Nanobody substitutions against a Chryseotalea sanaruensis T9SS protein

The starting design is a 126-residue nanobody directed at a T9SS C-terminal target domain-containing protein from Chryseotalea sanaruensis. All structures and binding effects described here are computed, and none has been measured.

Target sequence: MTNARSLQITPDCDQFNVKVTVDQNNKVVLEVTGLKGKQLLHLVGNKGFAKQNISEEELNNLGKGSYVLIVIDQKGSENFCQKHVDFTIN

Starting nanobody: QVQLVESGGGLVQAGGSLRLSCAASGNIGSINSMGWYRQTPGSQRELVATINSRNGNYAGNTNYVDSVKGRFTISGDNAKNTVYLQMSSLKPEDTAVYYCNLLEMNDDGEFIGFYWGQGTQVTVSS

Structure prediction before any mutation:
């Protein structure tokens, strides 16, 4: 590989998959497959709410609202995959 | 503050092609991921493709949903801060509203911003 000031070429993210479901008790179920590095979770809500590094336990204590969960598979600072999923707590 | 402007949607026959564009403006952090999600009536918004960048260089990791792999290609134009989705071999199942998205981070991996475009309709007729 040529290194004359190029981005590092990394494996693609095709195996990284995320699914979020909310059951009838407002339990958020996160399914992540193909994770190869450190899992990072960031949550964005309506009205400008945001929380970095939210835990799965914290996901189950959310108030009523609309949210986007950002899921990152971080293998390095520039080597990461991300997906995000919308969900609602009623 | 970042604004995303989408274009390129429309009506196309099955087997045809479209190219979506998403231009990002404003002060963008040093590490980001831009891409496309789509939503059909009665479904959740799903990932289509993303591409990572550092300092406006869109040559990092790509990610595709399996159903578009081999048919769609995501790429970036560093000079225009624009990401493209080249869609080929289009199927009626690809009919959806396509949303551009930007995830913005600093050098430490800290979340800075998360932005959506307004959406562009793609309709594939049989």
């Amino acid at each position: 590989m040529t290194n004359a000031r190029s981005l590092q070429i990394t494996p693609d993210c095709d195996q990284f998959n995320v699914k979020v479901t909310v059951d009838q008790n407002n339990k958020v179920v996160l399914e992540v497959t193909g994770l190869k590095g450190k899992q990072l979770l960031h949550l964005v809500g309506n009205k400008g709410f945001a929380k970095q590094n939210i835990s799965e336990e914290e996901l189950n204590n959310l108030g009523k609202g609309s949210y986007v969960l950002i899921v990152i598979d971080q293998k390095g600072s520039e080597n990461f995959c991300q997906k995000h999923v919308d969900f609602t707590i009623n | 503050q970042v604004q995303l402007v989408e274009s390129g949607g429309g009506l196309v026959q099955a087997g045809g092609s479209l190219r979506l564009s998403c231009a990002a403006s404003g002060n963008i952090g040093s590490i980001n991921s831009m891409g496309w999600y789509r939503q059909t009536p009665g479904s959740q918004r799903e990932l289509v493709a993303t591409i990572n960048s550092r300092n406006g260089n869109y040559a990092g990791n790509t990610n595709y949903v399996d159903s578009v792999k081999g048919r769609f290609t995501i790429s970036g134009d560093n000079a225009k801060n624009t990401v493209y989705l080249q869609m080929s071999s289009l199927k009626p199942e690809d009919t959806a509203v396509y949303y551009c998205n930007l995830l913005e981070m600093n050098d430490d991996g800290e979340f800075i911003g998360f932005y959506w475009g307004q959406g562009t309709q793609v309709t594939v007729s049989s």

Numbering runs sequentially along each chain, without an antibody scheme. The nanobody's CDR3 lies across target strands bearing V44, V68, I70 and I72. CDR1 and CDR2 gather around target F80 and Q82, while the framework reaches target H84, D86 and the loop around C13. Each step alters the template, the best design so far. Residues belong to the nanobody unless marked as the target's.

What does L103→N do in CDR3? It ranks worse. Leucine rests against target I70 and Q82, whereas the variant cannot be placed reliably. A polar amide probably makes a poor partner for the target's isoleucine.

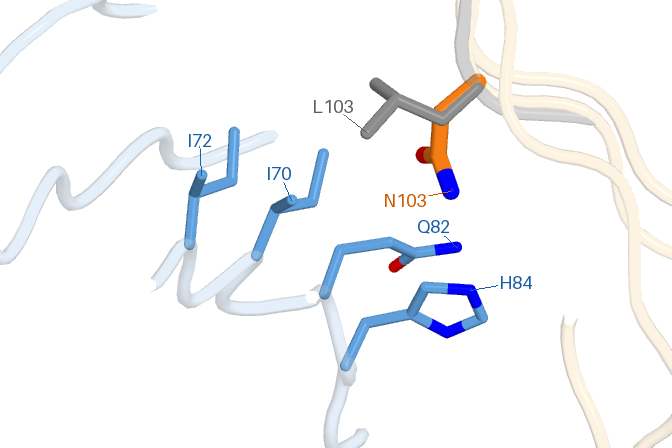
L103→N is overlaid on the template pose near target I70 and Q82, with old side chains gray, new ones orange and target residues blue. These views use one predicted model apiece and draw its polar contacts as dashes; only those that persist from model to model count as bonds in the text.

How does S33→Y in CDR1 fare together with L103→F? The pair ranks worse, with an uncertain pose. S33 hydrogen-bonds to target Q82, which L103 also touches. Two aromatic rings may crowd that spot, though neither can be blamed individually.

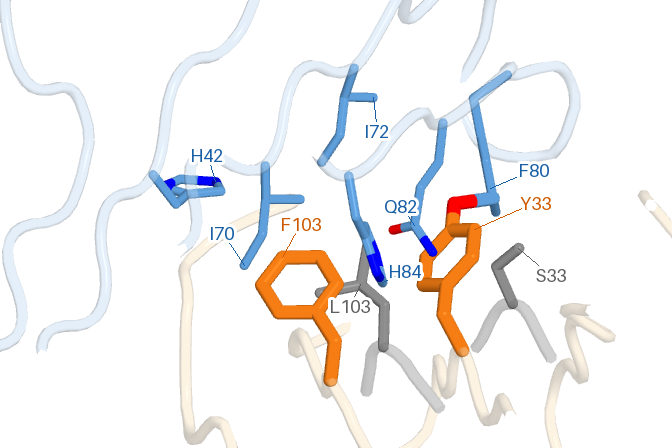
S33→Y and L103→F appear with target I70, F80 and Q82.

What happens with E110→G and F111→P in CDR3? The ranking worsens, and no dependable pose emerges. E110 only grazes target Q52, but F111 covers target V44 and I70 and hydrogen-bonds to Q52 through its backbone. Proline lacks a backbone NH, and glycine adds flexibility, so either could unsettle this stretch.

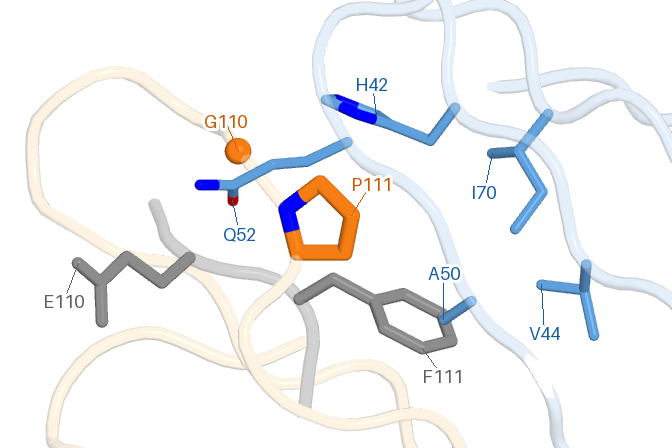
E110→G and F111→P are shown with target V44, Q52 and I70.

How does N57→L in CDR2 compare? It ranks worse, and its placement is doubtful. N57 merely brushes target L7, so the contacts offer little explanation.

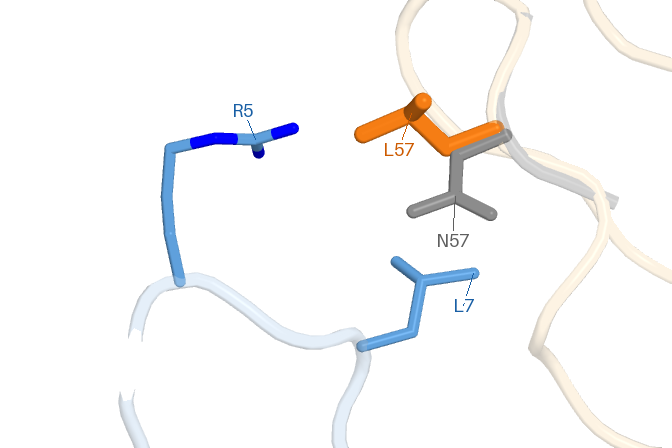
N57→L is overlaid on the template pose beside target R5 and L7.

What follows from E110→I with F111→I? This design ranks far better and becomes the template. I111 keeps the backbone bond to target Q52 and the contact with I70, while trading side-chain contact with target V44 and Q52 for H42. I110 only skims target Q52 and N53, and framework N61 gains a hydrogen bond to target N79. A compact branched side chain may fit better at 111, but the two substitutions share the credit.

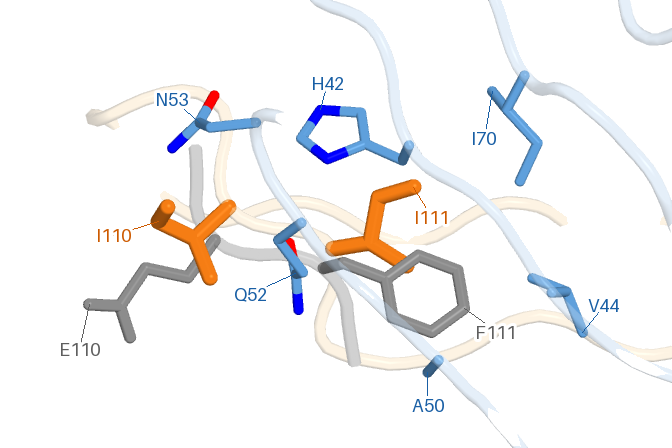
E110→I and F111→I appear with target H42, Q52, N53 and I70.

What about I111→L? Leucine ranks worse. It retains target H42 and the backbone bond to Q52, but leans on Q52 instead of I70. Although I110 gains contact with target Q52, R45 loses its salt bridge to target D86, and S33 and N61 lose packing against target Q82 and C13, respectively. As these side chains are isomers, shape seems to matter beyond hydrophobicity.

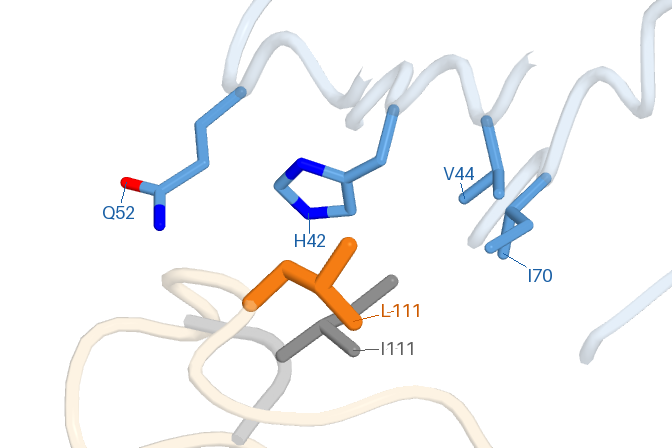
I111→L is shown with target H42, V44, Q52 and I70.

Where does G109→D leave the design? It ranks far worse, without a trustworthy pose. This CDR3 glycine hydrogen-bonds to target H42 through its backbone. Aspartate may lack room there, or may resist the backbone shape that glycine allows.

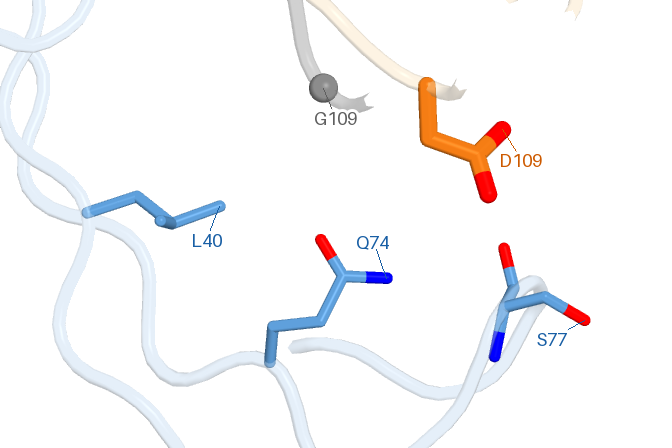
G109→D appears with target L40, Q74 and S77.

What is the effect of S33→N? The variant ranks worse. Like serine, asparagine touches target F80 and Q82 and hydrogen-bonds to Q82, but the G109 bond to target H42 disappears. The larger side chain may shift the binder enough to disturb CDR3.

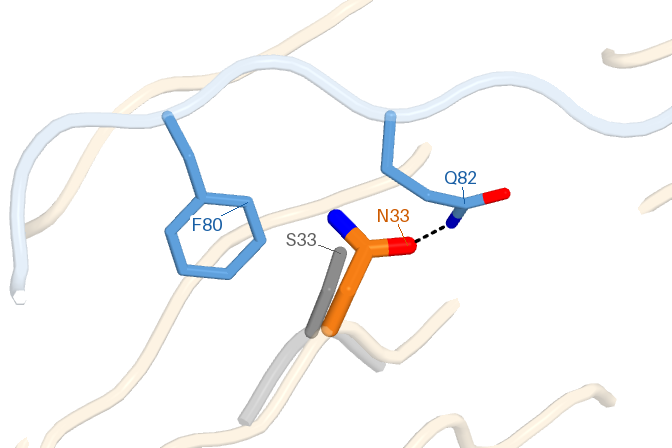
S33→N is shown beside target F80 and Q82.

How do L103→N and D107→T perform together in CDR3? They rank far worse and leave the pose unresolved. In the template, L103 meets target I70 and Q82, and D107 meets target S77. Asparagine at 103 already hurts the starting design by itself, making it a likely contributor, while threonine's share is unknown.

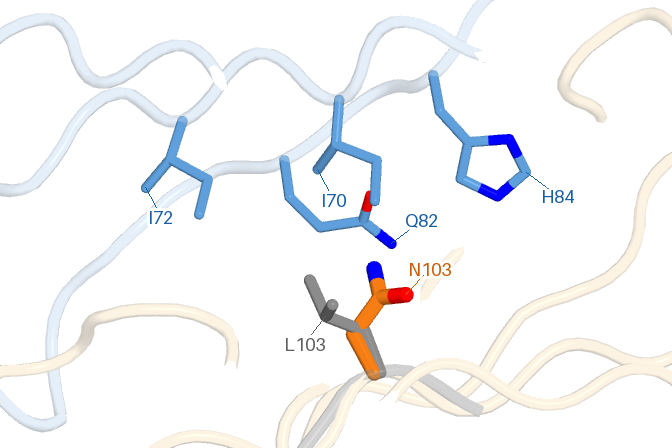
L103→N is overlaid on the template pose near target I70, I72 and Q82.

And L103→G with D107→S? This pair also ranks far worse, with no reliable placement. Glycine removes the side chain that covers target I70 and Q82, plausibly leaving a gap. Serine shortens and neutralizes the residue beside target S77, which may contribute too.

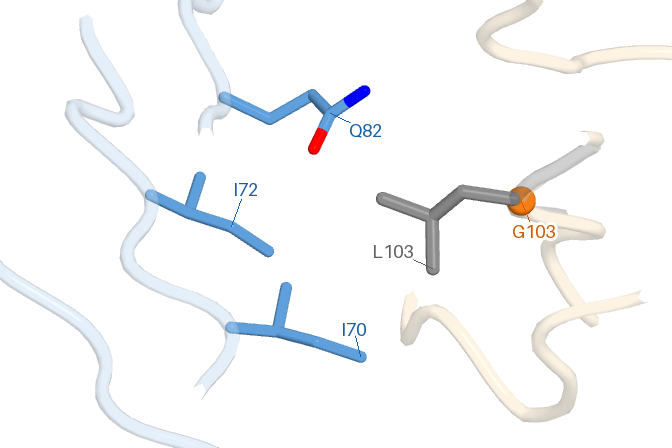
L103→G is overlaid on the template pose near target I70, I72 and Q82.

What comes of R54→K in CDR2 with D108→G in CDR3? The result ranks better and is carried forward. Arginine's salt bridge to target E78 gives way to a glancing lysine contact, and I111 loses touch with target I70. G108 lies at the fringe of target L40 and Q74, where aspartate only skims Q74. These contacts do not explain the gain, though glycine might ease the CDR3 turn.

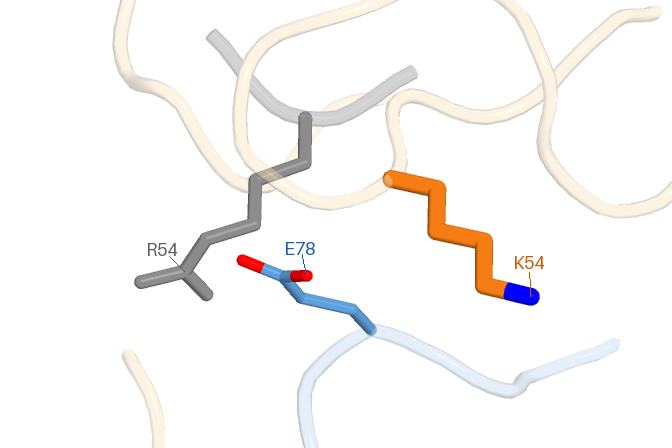
R54→K is shown with target E78.

How does N32→L in CDR1 combine with N52→K in CDR2? The design ranks far worse, and its pose is unclear. N32 hardly reaches target F80, but N52 lies against it and hydrogen-bonds to its backbone. A long, charged lysine may be unable to reproduce that fit, although the leucine could also matter.

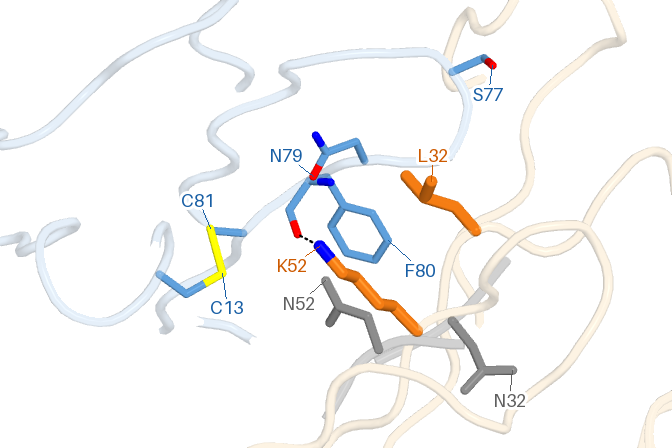
N32→L and N52→K appear with target N79, F80 and C81.

What does I110→N bring? It ranks better and becomes the template. Asparagine keeps the contact isoleucine now makes with target Q52 and adds a hydrogen bond to target N53, while I111 regains target I70. An amide appears well matched to these polar neighbours.

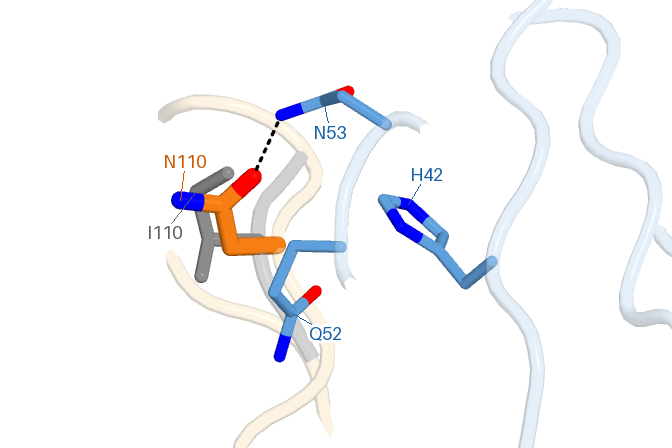
I110→N is shown with target H42, Q52 and N53.

How do the CDR2 substitutions N52→A and Y58→I turn out? Together they rank far worse, yielding no convincing pose. Alanine cannot supply a side-chain hydrogen bond to the backbone of target F80. Y58 has no persistent target contact, but might support the loop, so the cause remains uncertain.

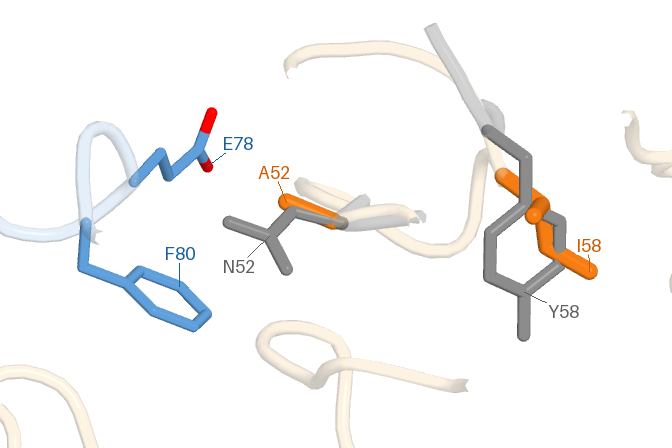
N52→A and Y58→I are overlaid on the template pose near target E78 and F80.

What results from I31→S in CDR1 plus G108→L? The variant ranks far worse and cannot be positioned with confidence. I31 now rests against target S77, and G108 sits at the edge of target L40 and Q74. Lost bulk at 31 or a constrained turn at 108 could be responsible.

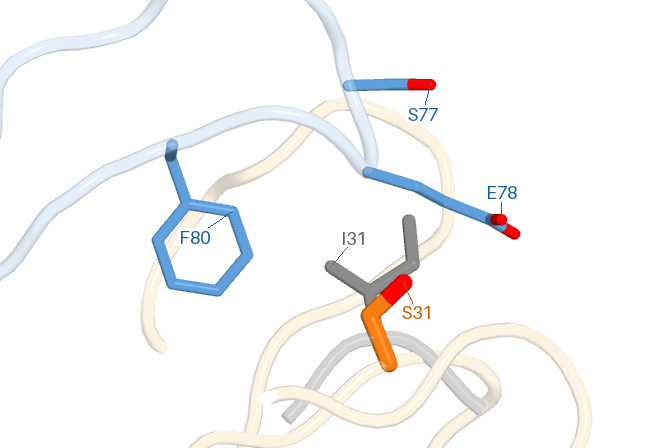
I31→S is overlaid on the template pose near target S77, E78 and F80.

How does CDR3 respond to L103→Y and M105→A? The ranking is far worse, and the pose is in doubt. L103 covers target I70 and Q82, while M105 spans target I72 and F80. Tyrosine may overfill the first site as alanine underfills the second.

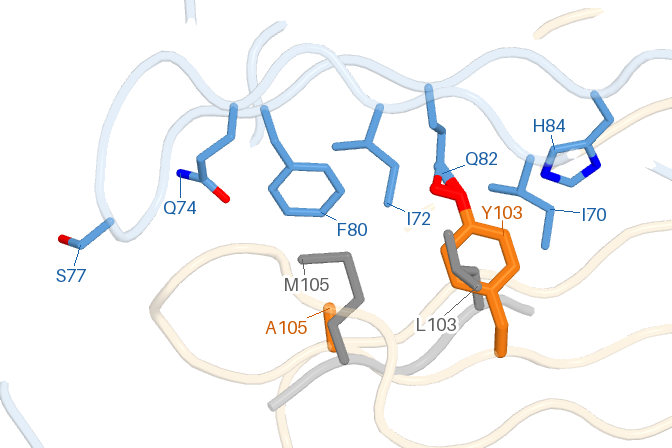
L103→Y and M105→A appear with target I70, I72, F80 and Q82.

What about S33→V alongside Y58→G? They rank far worse, with no settled placement. Valine adds bulk beside target F80 and lacks serine's hydroxyl for bonding to target Q82. Removing the Y58 ring might separately loosen CDR2.

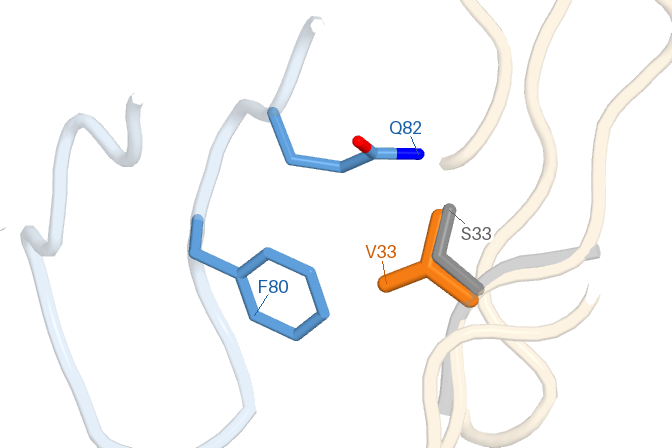
S33→V is overlaid on the template pose beside target F80 and Q82.

Where do N110→L and F114→W in CDR3 rank? They come out far worse, and the predicted pose is unreliable. Leucine cannot make the side-chain bond to target N53. F114 nestles among target V44, V68, I70 and H84, where tryptophan may be too large, but the two effects cannot be separated.

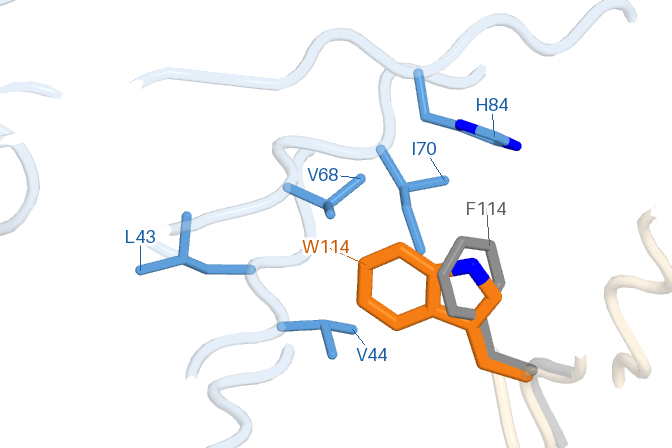
F114→W is overlaid on the template pose among target V44, V68, I70 and H84.

The best design overall is the template produced by I110→N. It carries R54→K, D108→G, E110→N and F111→I relative to the start, ranks far better than that design, and has a confidently predicted interface.

Final nanobody: QVQLVESGGGLVQAGGSLRLSCAASGNIGSINSMGWYRQTPGSQRELVATINSKNGNYAGNTNYVDSVKGRFTISGDNAKNTVYLQMSSLKPEDTAVYYCNLLEMNDGGNIIGFYWGQGTQVTVSS

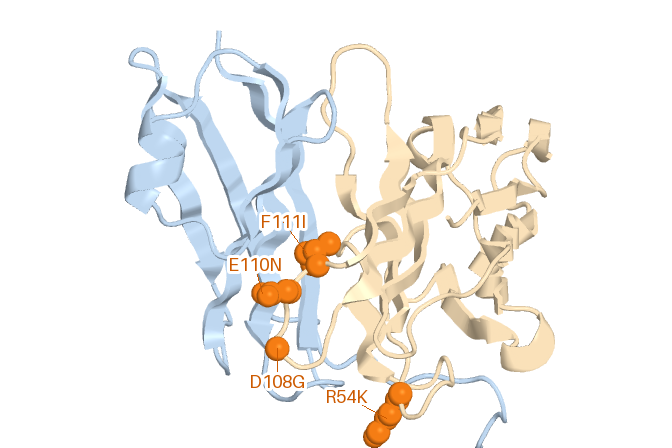
The final complex shows the target in pale blue, the binder in pale orange and side chains that differ from the start as orange spheres.

For this target, the predictions favor closely fitted hydrophobic CDR3 side chains over the strand surface: L103 against target I70 and Q82, M105 against target I72 and F80, I111 against target H42 and I70, and F114 among target V44, V68, I70 and H84. Around them, they favor glycine at 109 for its backbone bond to target H42, asparagine at 110 for target N53, a small serine at 33 for target Q82, and asparagine at 52 for the backbone of target F80. Support for M105, F114 and N52 comes only from their contacts and from paired substitutions.

The modelled framework also carries the interface. Y37 and W116 join CDR3's N101 around target H84, and R45 and K69 form salt bridges to target D86 and D14, though no step tests these positions. The target E78 salt bridge appears dispensable, at least when K54 comes with G108. The predictions argue against asparagine at 103, aspartate at 109, leucine at 57, and even the modest changes to leucine at 111 or asparagine at 33.